# Nanobody variants against an archaeal copper ATPase

The target is an archaeal putative copper-exporting P-type ATPase A.

Target sequence: MEKVILDIAGMRCGSCSAGIELALGKKKGVRSAKVSLNERMAVVEYDPAIVTPSEIAKAVNDLGYMATARS

Starting nanobody, numbered sequentially along the chain: QVQLVESGGGLVQAGGSLRLSCAASGRGLNIYMAGWFRRAPGKEREFVATIRWSGGRTFYTDSVKGRFTISRDHAKNTVSLQMNSLRPEDTAVYYCAALVVRIVGGREVLRMYWGQGTRVTVSA

Backbone model:
Amino acid sequence: MEKVILDIAGMRCGSCSAGIELALGKKKGVRSAKVSLNERMAVVEYDPAIVTPSEIAKAVNDLGYMATARS
Amino acid sequence: QVQLVESGGGLVQAGGSLRLSCAASGRGLNIYMAGWFRRAPGKEREFVATIRWSGGRTFYTDSVKGRFTISRDHAKNTVSLQMNSLRPEDTAVYYCAALVVRIVGGREVLRMYWGQGTRVTVSA
């Protein structure tokens, strides 16, 4: 398992974090996702054999948020 | 180098309209998603609207739904924001942002670029 940090621009509401965590939790290869509203980021634990950081960020982008995987 | 240049800001009366424009330039420009964000005095930057470059699916913050329309022009690499029925609470510096696809070490990554901002003031 590896960890990646997603930077999520403009995240503002408390319910946004729950929606992002739920969507990431359904992604194959993602073990956990914790969103920090104060830091505007998510910490995601994933299996690199199944999913990539780019695919994880795109799952958040599909919800309308501009997110990038921190390198 | 990717550069984003905003234009169209200014002073407008409540109930009025403005159209913001953002031109993206750079070598090998492959935009994945673009959007508009704003920062009001004393507040943190918030998203206003985003648009997927492919397919054009749009997303809006609740306070602007029905009043603002985001659009993009593939040929010009331009994202625009039509702002109608403006209110004093829309007063902010508006920033253009884009997620651009890059290949680094044989892998696709998304890089985020920001414009310098354009000021919008809505007077009562």
């Amino acid at each position: 398992m590896e960890k990646v940090i997603l930077d999520i621009a403009g995240m503002r509401c408390g319910s946004c974090s729950a929606g992002i965590e739920l969507a990431l939790g359904k992604k194959k290869g993602v073990r956990s996702a914790k969103v920090s509203l104060n830091e505007r980021m998510a910490v995601v634990e994933y299996d690199p054999a199944i999913v990539t950081p780019s695919e994880i960020a795109k799952a958040v982008n599909d919800l309308g948020y501009m997110a990038t995987a921190r390198s | 180098q990717v550069q984003l240049v905003e234009s169209g800001g200014g002073l407008v009366q409540a109930g009025g309209s403005l159209r913001l424009s953002c031109a993206a330039s750079g070598r090998g420009l492959n935009i994945y998603m673009a959007g508009w964000f704003r920062r009001a005095p004393g507040k943190e930057r918030e998203f206003v609207a985003t648009i997927r470059w492919s397919g054009g699916r749009t997303f809006y913050t609740d306070s602007v739904k029905g009043r603002f329309t985001i659009s993009r022009d593939h040929a010009k690499n331009t994202v625009s924001l039509q702002m109608n029925s403006l209110r004093p609470e829309d007063t902010a510096v508006y920033y253009c942002a884009a997620l651009v696809v890059r290949i680094v070490g044989g892998r696709e990554v998304l890089r985020m670029y920001w414009g310098q901002g354009t000021r919008v003031t809505v007077s009562a």

All structures and binding effects here are computed and would need confirming by experiment.

## 1. Glu108→Gly and Met112→Leu

The affinity of the Glu108→Gly, Met112→Leu mutant is estimated to be close to that of the starting design, which remains the reference. Both edits lie in CDR3. Glycine gives up a salt bridge to target Lys58, while leucine preserves methionine's contact with target Met66.

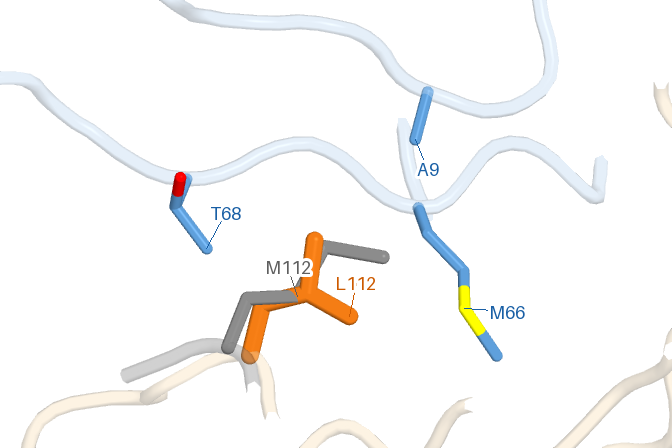
Met112→Leu beside target Ala9, Met66 and Thr68, with the old side chain gray, the new one orange and the target's residues blue. Dashes in these pictures mark polar contacts in a single prediction; the text follows the consensus of the predictions, so the two can differ.

## 2. Met112→Phe

Met112→Phe seems to diminish predicted affinity. The ring retains the contact with target Met66 and also reaches target Ala9 and Thr68, so lost contacts do not explain the drop.

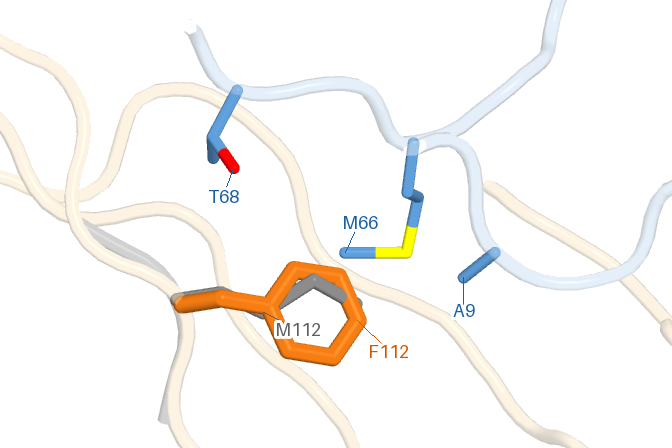
Met112→Phe with target Ala9, Met66 and Thr68.

## 3. Tyr32→Glu

With Tyr32→Glu in CDR1, affinity is expected to stay put, and the reference stands. Tyrosine lies against target Lys58 and Asn61, whereas glutamate keeps only the lysine. Attraction between opposite charges may offset the lost packing, although no salt bridge appears.

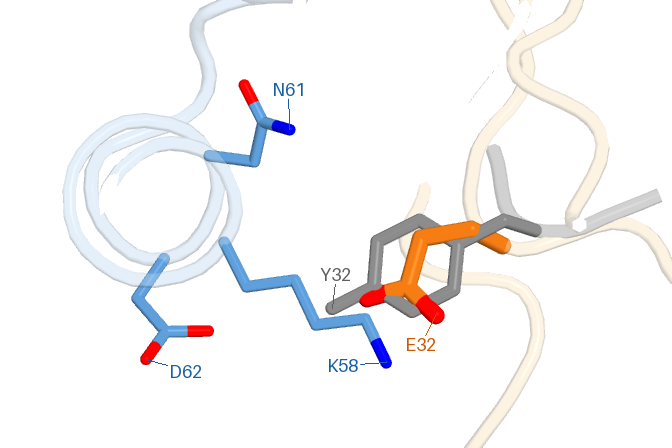
Tyr32→Glu near target Lys58, Asn61 and Asp62.

## 4. Thr50→Asp and Leu110→Tyr

When Thr50→Asp and Leu110→Tyr enter the binder, predicted affinity falls sharply. In CDR2, Thr50 hydrogen-bonds to the backbone of target Gly64 and touches target Met66; aspartate trades both for a salt bridge to target Arg12. In CDR3, tyrosine rests on target Lys58 as leucine does. Losing threonine's fit is a plausible cause, but contacts also shift elsewhere and neither edit is tested alone.

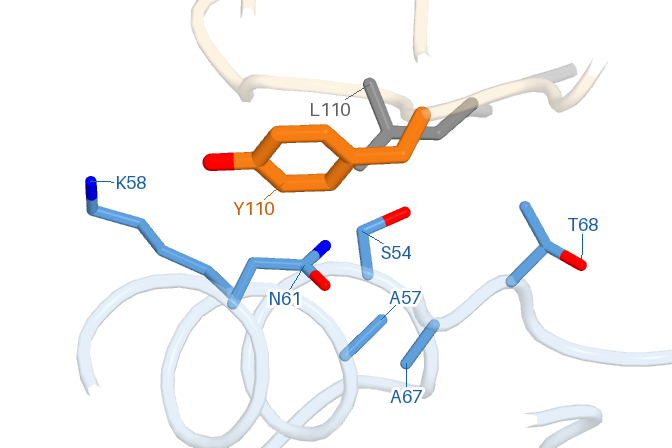
Leu110→Tyr with target Ser54, Ala57, Lys58 and Asn61.

## 5. Met112→Leu

With Met112→Leu alone, affinity is estimated to be higher, and this mutant becomes the reference. Leucine still meets target Met66, perhaps fitting better because it is branched and less flexible. Elsewhere, binder Glu108 gains a hydrogen bond to target Ser54, and binder Tyr32 loses touch with target Asn61. Comparison with mutant 1 suggests that Glu108→Gly cancels leucine's benefit.

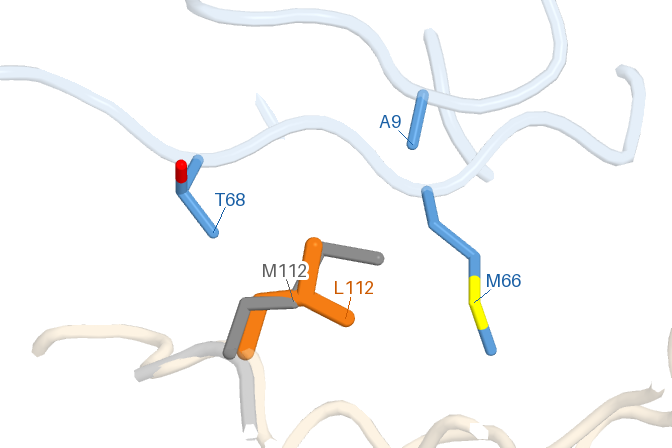
Met112→Leu with target Ala9, Met66 and Thr68.

## 6. Thr50→Tyr and Arg52→Tyr

Together, Thr50→Tyr and Arg52→Tyr seem to diminish predicted affinity greatly. These CDR2 edits remove threonine's hydrogen bond to the target's Gly64 backbone and arginine's salt bridge to target Asp62. The mutant cannot be placed reliably on the target, so crowding by the rings is only a possibility.

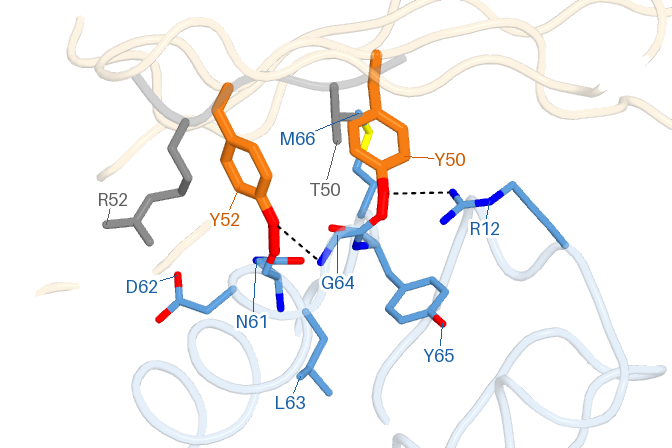
Thr50→Tyr and Arg52→Tyr near target Arg12, Asp62, Gly64 and Met66.

## 7. Leu99→Phe and Glu108→Gln

With Leu99→Phe and Glu108→Gln in CDR3, affinity is expected to decrease steeply. In the reference, Leu99 sits against target Met66, and Glu108 bonds to target Ser54 and Lys58. The mutant has no dependable modelled pose; added bulk, lost charge or both could be responsible.

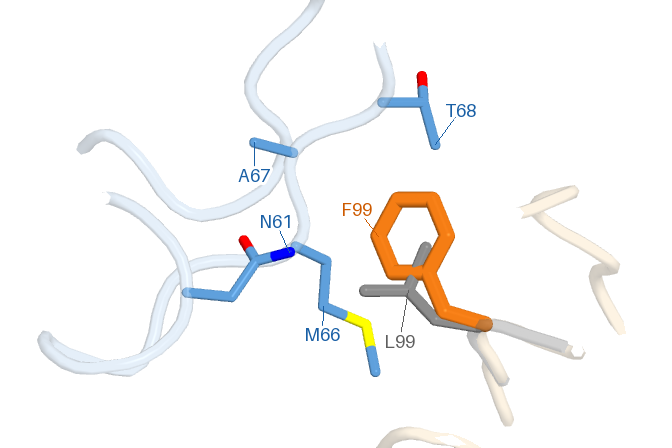
Leu99→Phe laid onto the earlier design's pose, near target Asn61 and Met66.

## 8. Met33→His and Leu110→Met

When Met33→His and Leu110→Met are introduced, predicted affinity falls. Histidine, in CDR1, keeps methionine's contacts with target Asn61 and Gly64 and adds hydrogen bonds to the target backbone at Asn61 and Tyr65. Binder Met110 still touches target Lys58, but binder Glu108 loses its bonds to target Ser54 and Lys58, which may outweigh the gains.

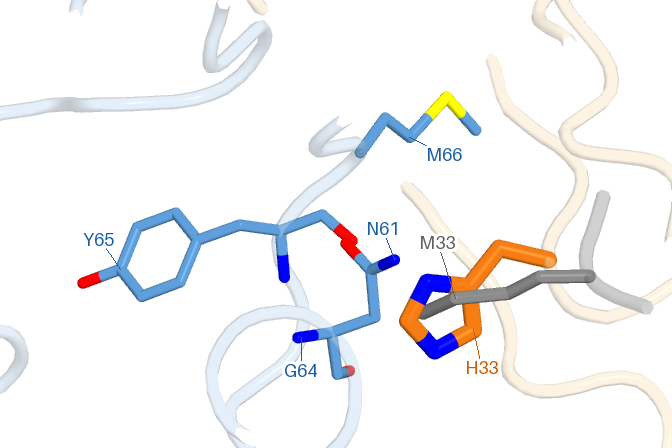
Met33→His with target Asn61, Gly64, Tyr65 and Met66.

## 9. Leu99→Phe

The Leu99→Phe mutant's affinity is estimated to be far lower than the reference's. Again no trustworthy pose emerges, so this edit could by itself account for mutant 7. The space leucine occupies beside target Met66 is probably too tight for a ring.

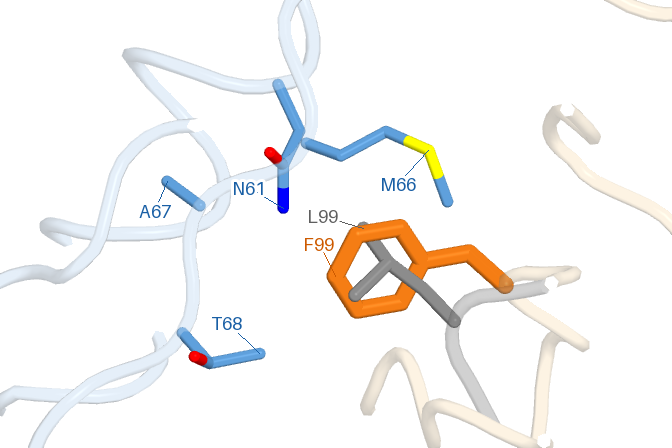
Leu99→Phe with target Asn61, Met66, Ala67 and Thr68.

## 10. Arg107→Leu and Glu108→Leu

Arg107→Leu with Glu108→Leu seems to diminish predicted affinity severely. CDR3 position 107 makes no lasting target contact before or after. Binder Leu108 only grazes target Ser54, forfeiting the hydrogen bond there and the salt bridge to target Lys58. That loss is a likely contributor, though an indirect role for the arginine cannot be excluded.

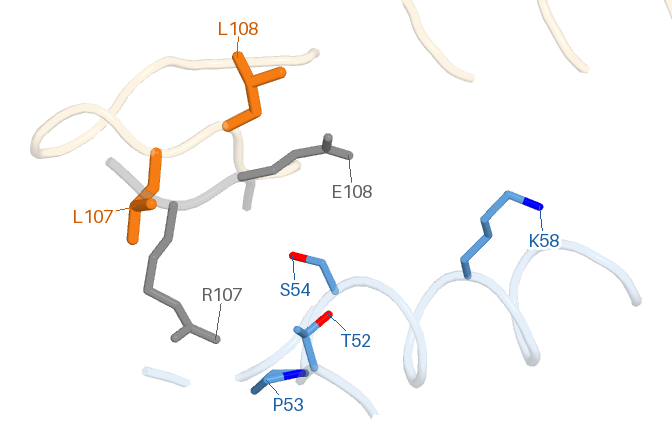
Arg107→Leu and Glu108→Leu near target Thr52, Pro53, Ser54 and Lys58.

## 11. Met33→Asn and Val101→Thr

With Met33→Asn and Val101→Thr, affinity is expected to increase, and both edits join the reference. Asparagine replaces methionine's packing against target Asn61 and Gly64 with hydrogen bonds to the target backbone at Asn61 and Tyr65, and it touches target Met66. Histidine makes the same bonds in mutant 8, but here binder Glu108 keeps its partners. A compact amide may suit this stretch of backbone. CDR3 position 101 stays off the target, yet it could influence loop shape, so the gain belongs to the pair.

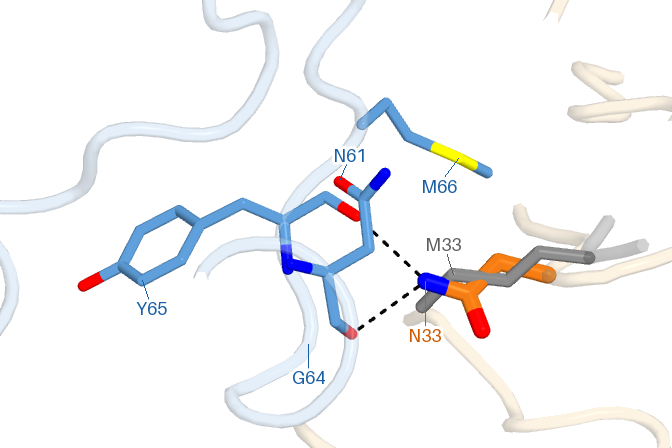
Met33→Asn with target Asn61, Gly64, Tyr65 and Met66.

## 12. Tyr32→Glu and Ala97→Lys

When Tyr32→Glu and Ala97→Lys go into the binder, predicted affinity plunges, and the binding pose becomes uncertain. In the reference, Tyr32 lies along target Lys58 and Asn61 and hydrogen-bonds to target Asp62, while Ala97 in CDR3 just reaches target Met66. A long, charged lysine beside that hydrophobic residue is the stronger suspect, since Tyr32→Glu is tolerated in mutant 3, albeit in a different background.

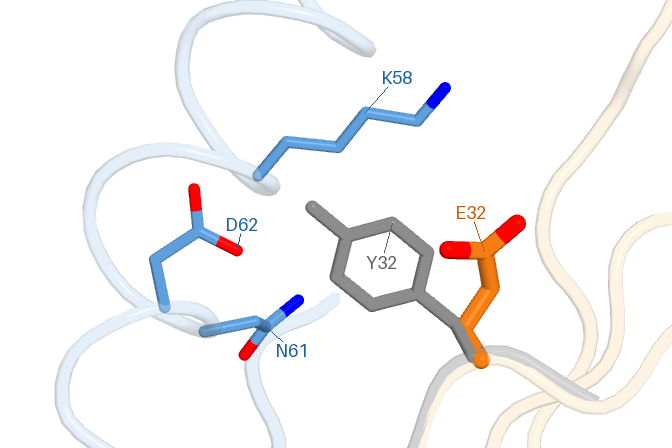
Tyr32→Glu laid onto the earlier design's pose, near target Lys58, Asn61 and Asp62.

## 13. Ala34→Gly and Glu108→Tyr

The affinity of the Ala34→Gly, Glu108→Tyr mutant is estimated to be lower than the reference's. CDR1 position 34 has only marginal contact with target Met66 either way. Tyrosine loses glutamate's bonds to target Ser54 and Lys58, again suggesting a preference for the acid, although glycine may also loosen CDR1.

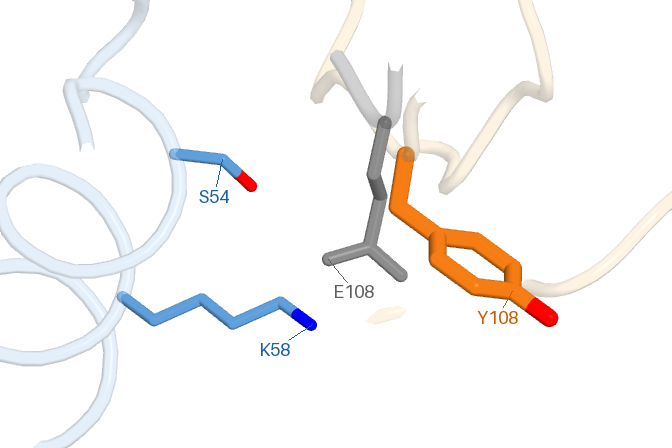
Glu108→Tyr beside target Ser54 and Lys58.

## 14. Leu99→Val

Leu99→Val seems to enhance predicted affinity and is carried into the reference. Valine stays against target Met66 but no longer reaches target Asn61. Binder Ala97 now presses on target Met66, and binder Glu108 on target Ser54. Meanwhile binder Asn33 loses its bond to target Asn61 and its contact with target Met66. Given the phenylalanine result, a smaller side chain plausibly lets CDR3 settle closer.

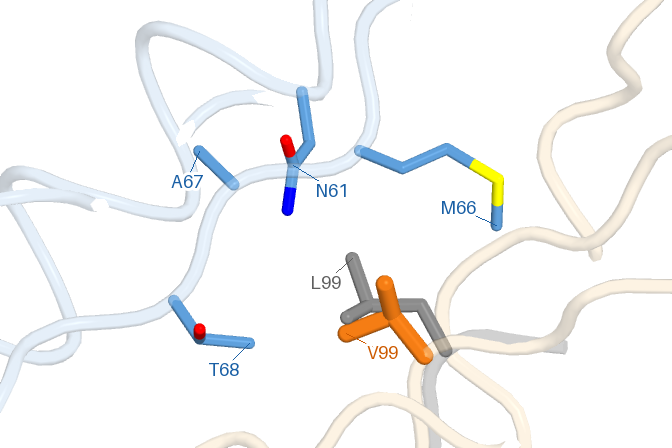
Leu99→Val with target Asn61, Met66, Ala67 and Thr68.

## 15. Asn33→Arg

With Asn33→Arg, affinity is expected to decrease. Asparagine's hydrogen bond to the backbone of target Tyr65 gives way to one with the backbone of target Asn61, plus packing against target Gly64 and Met66. These contacts may not repay the cost of confining a long, charged side chain.

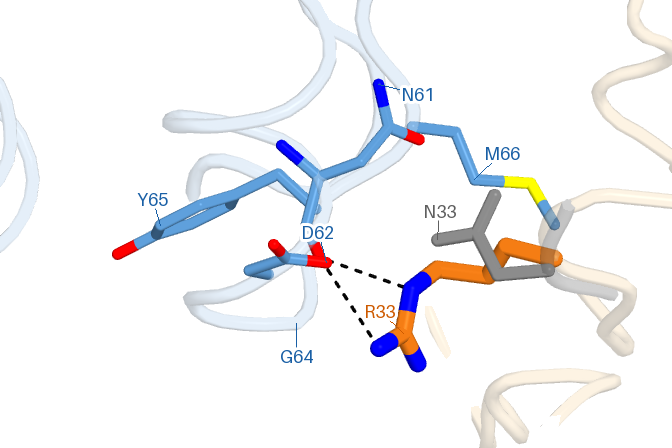
Asn33→Arg near target Asn61, Gly64, Tyr65 and Met66.

## 16. Gly35→Met

When Gly35→Met is placed in CDR1, predicted affinity falls heavily. Glycine only brushes target Met66, and the mutant yields no convincing complex. Glycine's value may lie in the room it leaves, either for the target or within the nanobody's own fold.

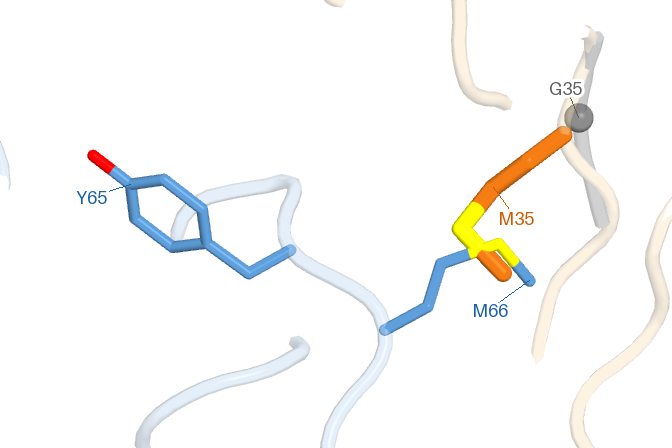
Gly35→Met laid onto the earlier design's pose, beside target Tyr65 and Met66.

## 17. Arg111→Asp

The Arg111→Asp mutant's affinity is estimated to be close to the reference's, and the edit is not kept. Either residue at this CDR3 position merely skims target Thr68, which probably explains why reversing the charge matters so little.

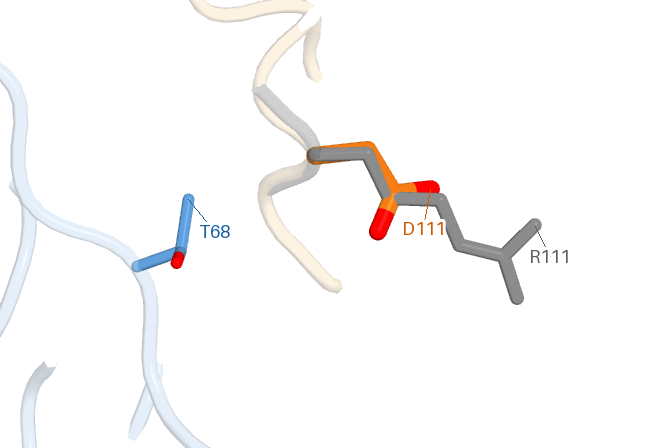
Arg111→Asp beside target Thr68.

## 18. Leu112→Trp

Leu112→Trp seems to leave predicted affinity intact, so leucine stays. Tryptophan keeps the contact with target Met66 and spreads over target Asp7, Ile8, Ala9 and Thr68, while polar contacts appear elsewhere. The wider footprint brings no net gain. Since the smaller phenylalanine does harm in an earlier background, size alone cannot explain this position.

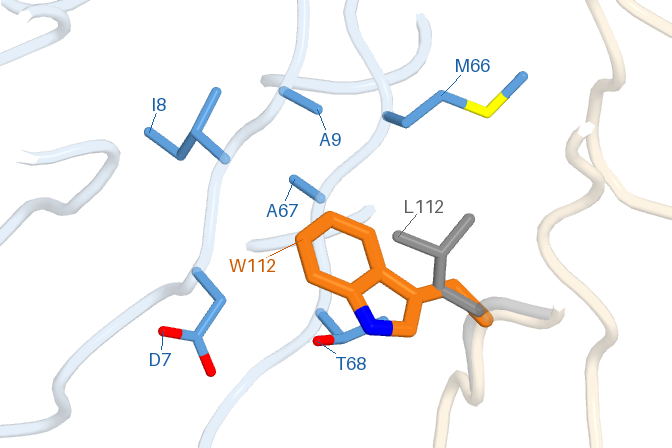
Leu112→Trp with target Asp7, Ile8, Ala9, Met66 and Thr68.

## What this target wants from a binder

The best design is mutant 14, which carries Met33→Asn, Leu99→Val, Val101→Thr and Met112→Leu. It is predicted to bind far better than the start, with a confidently modelled interface.

Final sequence: QVQLVESGGGLVQAGGSLRLSCAASGRGLNIYNAGWFRRAPGKEREFVATIRWSGGRTFYTDSVKGRFTISRDHAKNTVSLQMNSLRPEDTAVYYCAAVVTRIVGGREVLRLYWGQGTRVTVSA

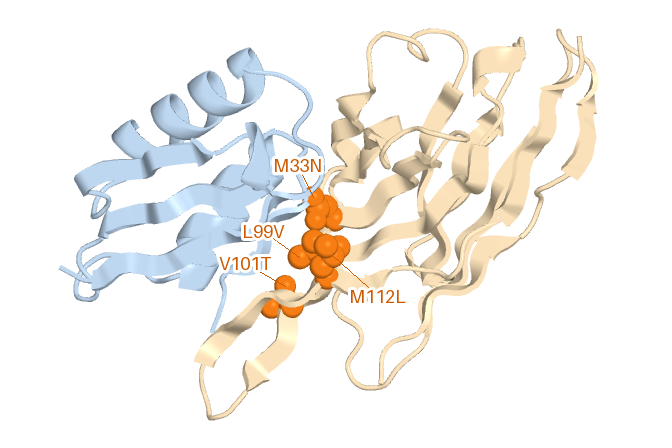
The final complex, with the target pale blue, the binder pale orange and side chains that differ from the start as orange spheres.

The predictions favor a close fit of modestly sized side chains around target Met66: valine at binder position 99, leucine at 112, alanine at 97 and threonine at 50, with glycine at 35. They also favor compact polar groups facing the adjacent backbone, where binder Thr50 bonds to target Gly64 and binder Asn33 to target Tyr65.

Along the target's helix, the preferred arrangement pairs binder Glu108 with target Ser54 and Lys58, and binder Arg52 with target Asp62, while binder Tyr32 and Leu110 lie against target Lys58. The nanobody's framework adds contacts that no edit tests: Phe37 and Phe47 cover the region around target Gly10, Glu44 pairs with target Arg40, and Thr61 bonds to target Arg12.

The predictions argue most directly against phenylalanine at binder position 99 or 112, methionine at 35 and arginine at 33. Paired edits also caution against lysine at 97 and against replacing binder Thr50, Arg52 or Glu108. Extra contacts alone are a poor guide here, as the favored design fits snugly around target Met66 while keeping the surrounding polar bonds.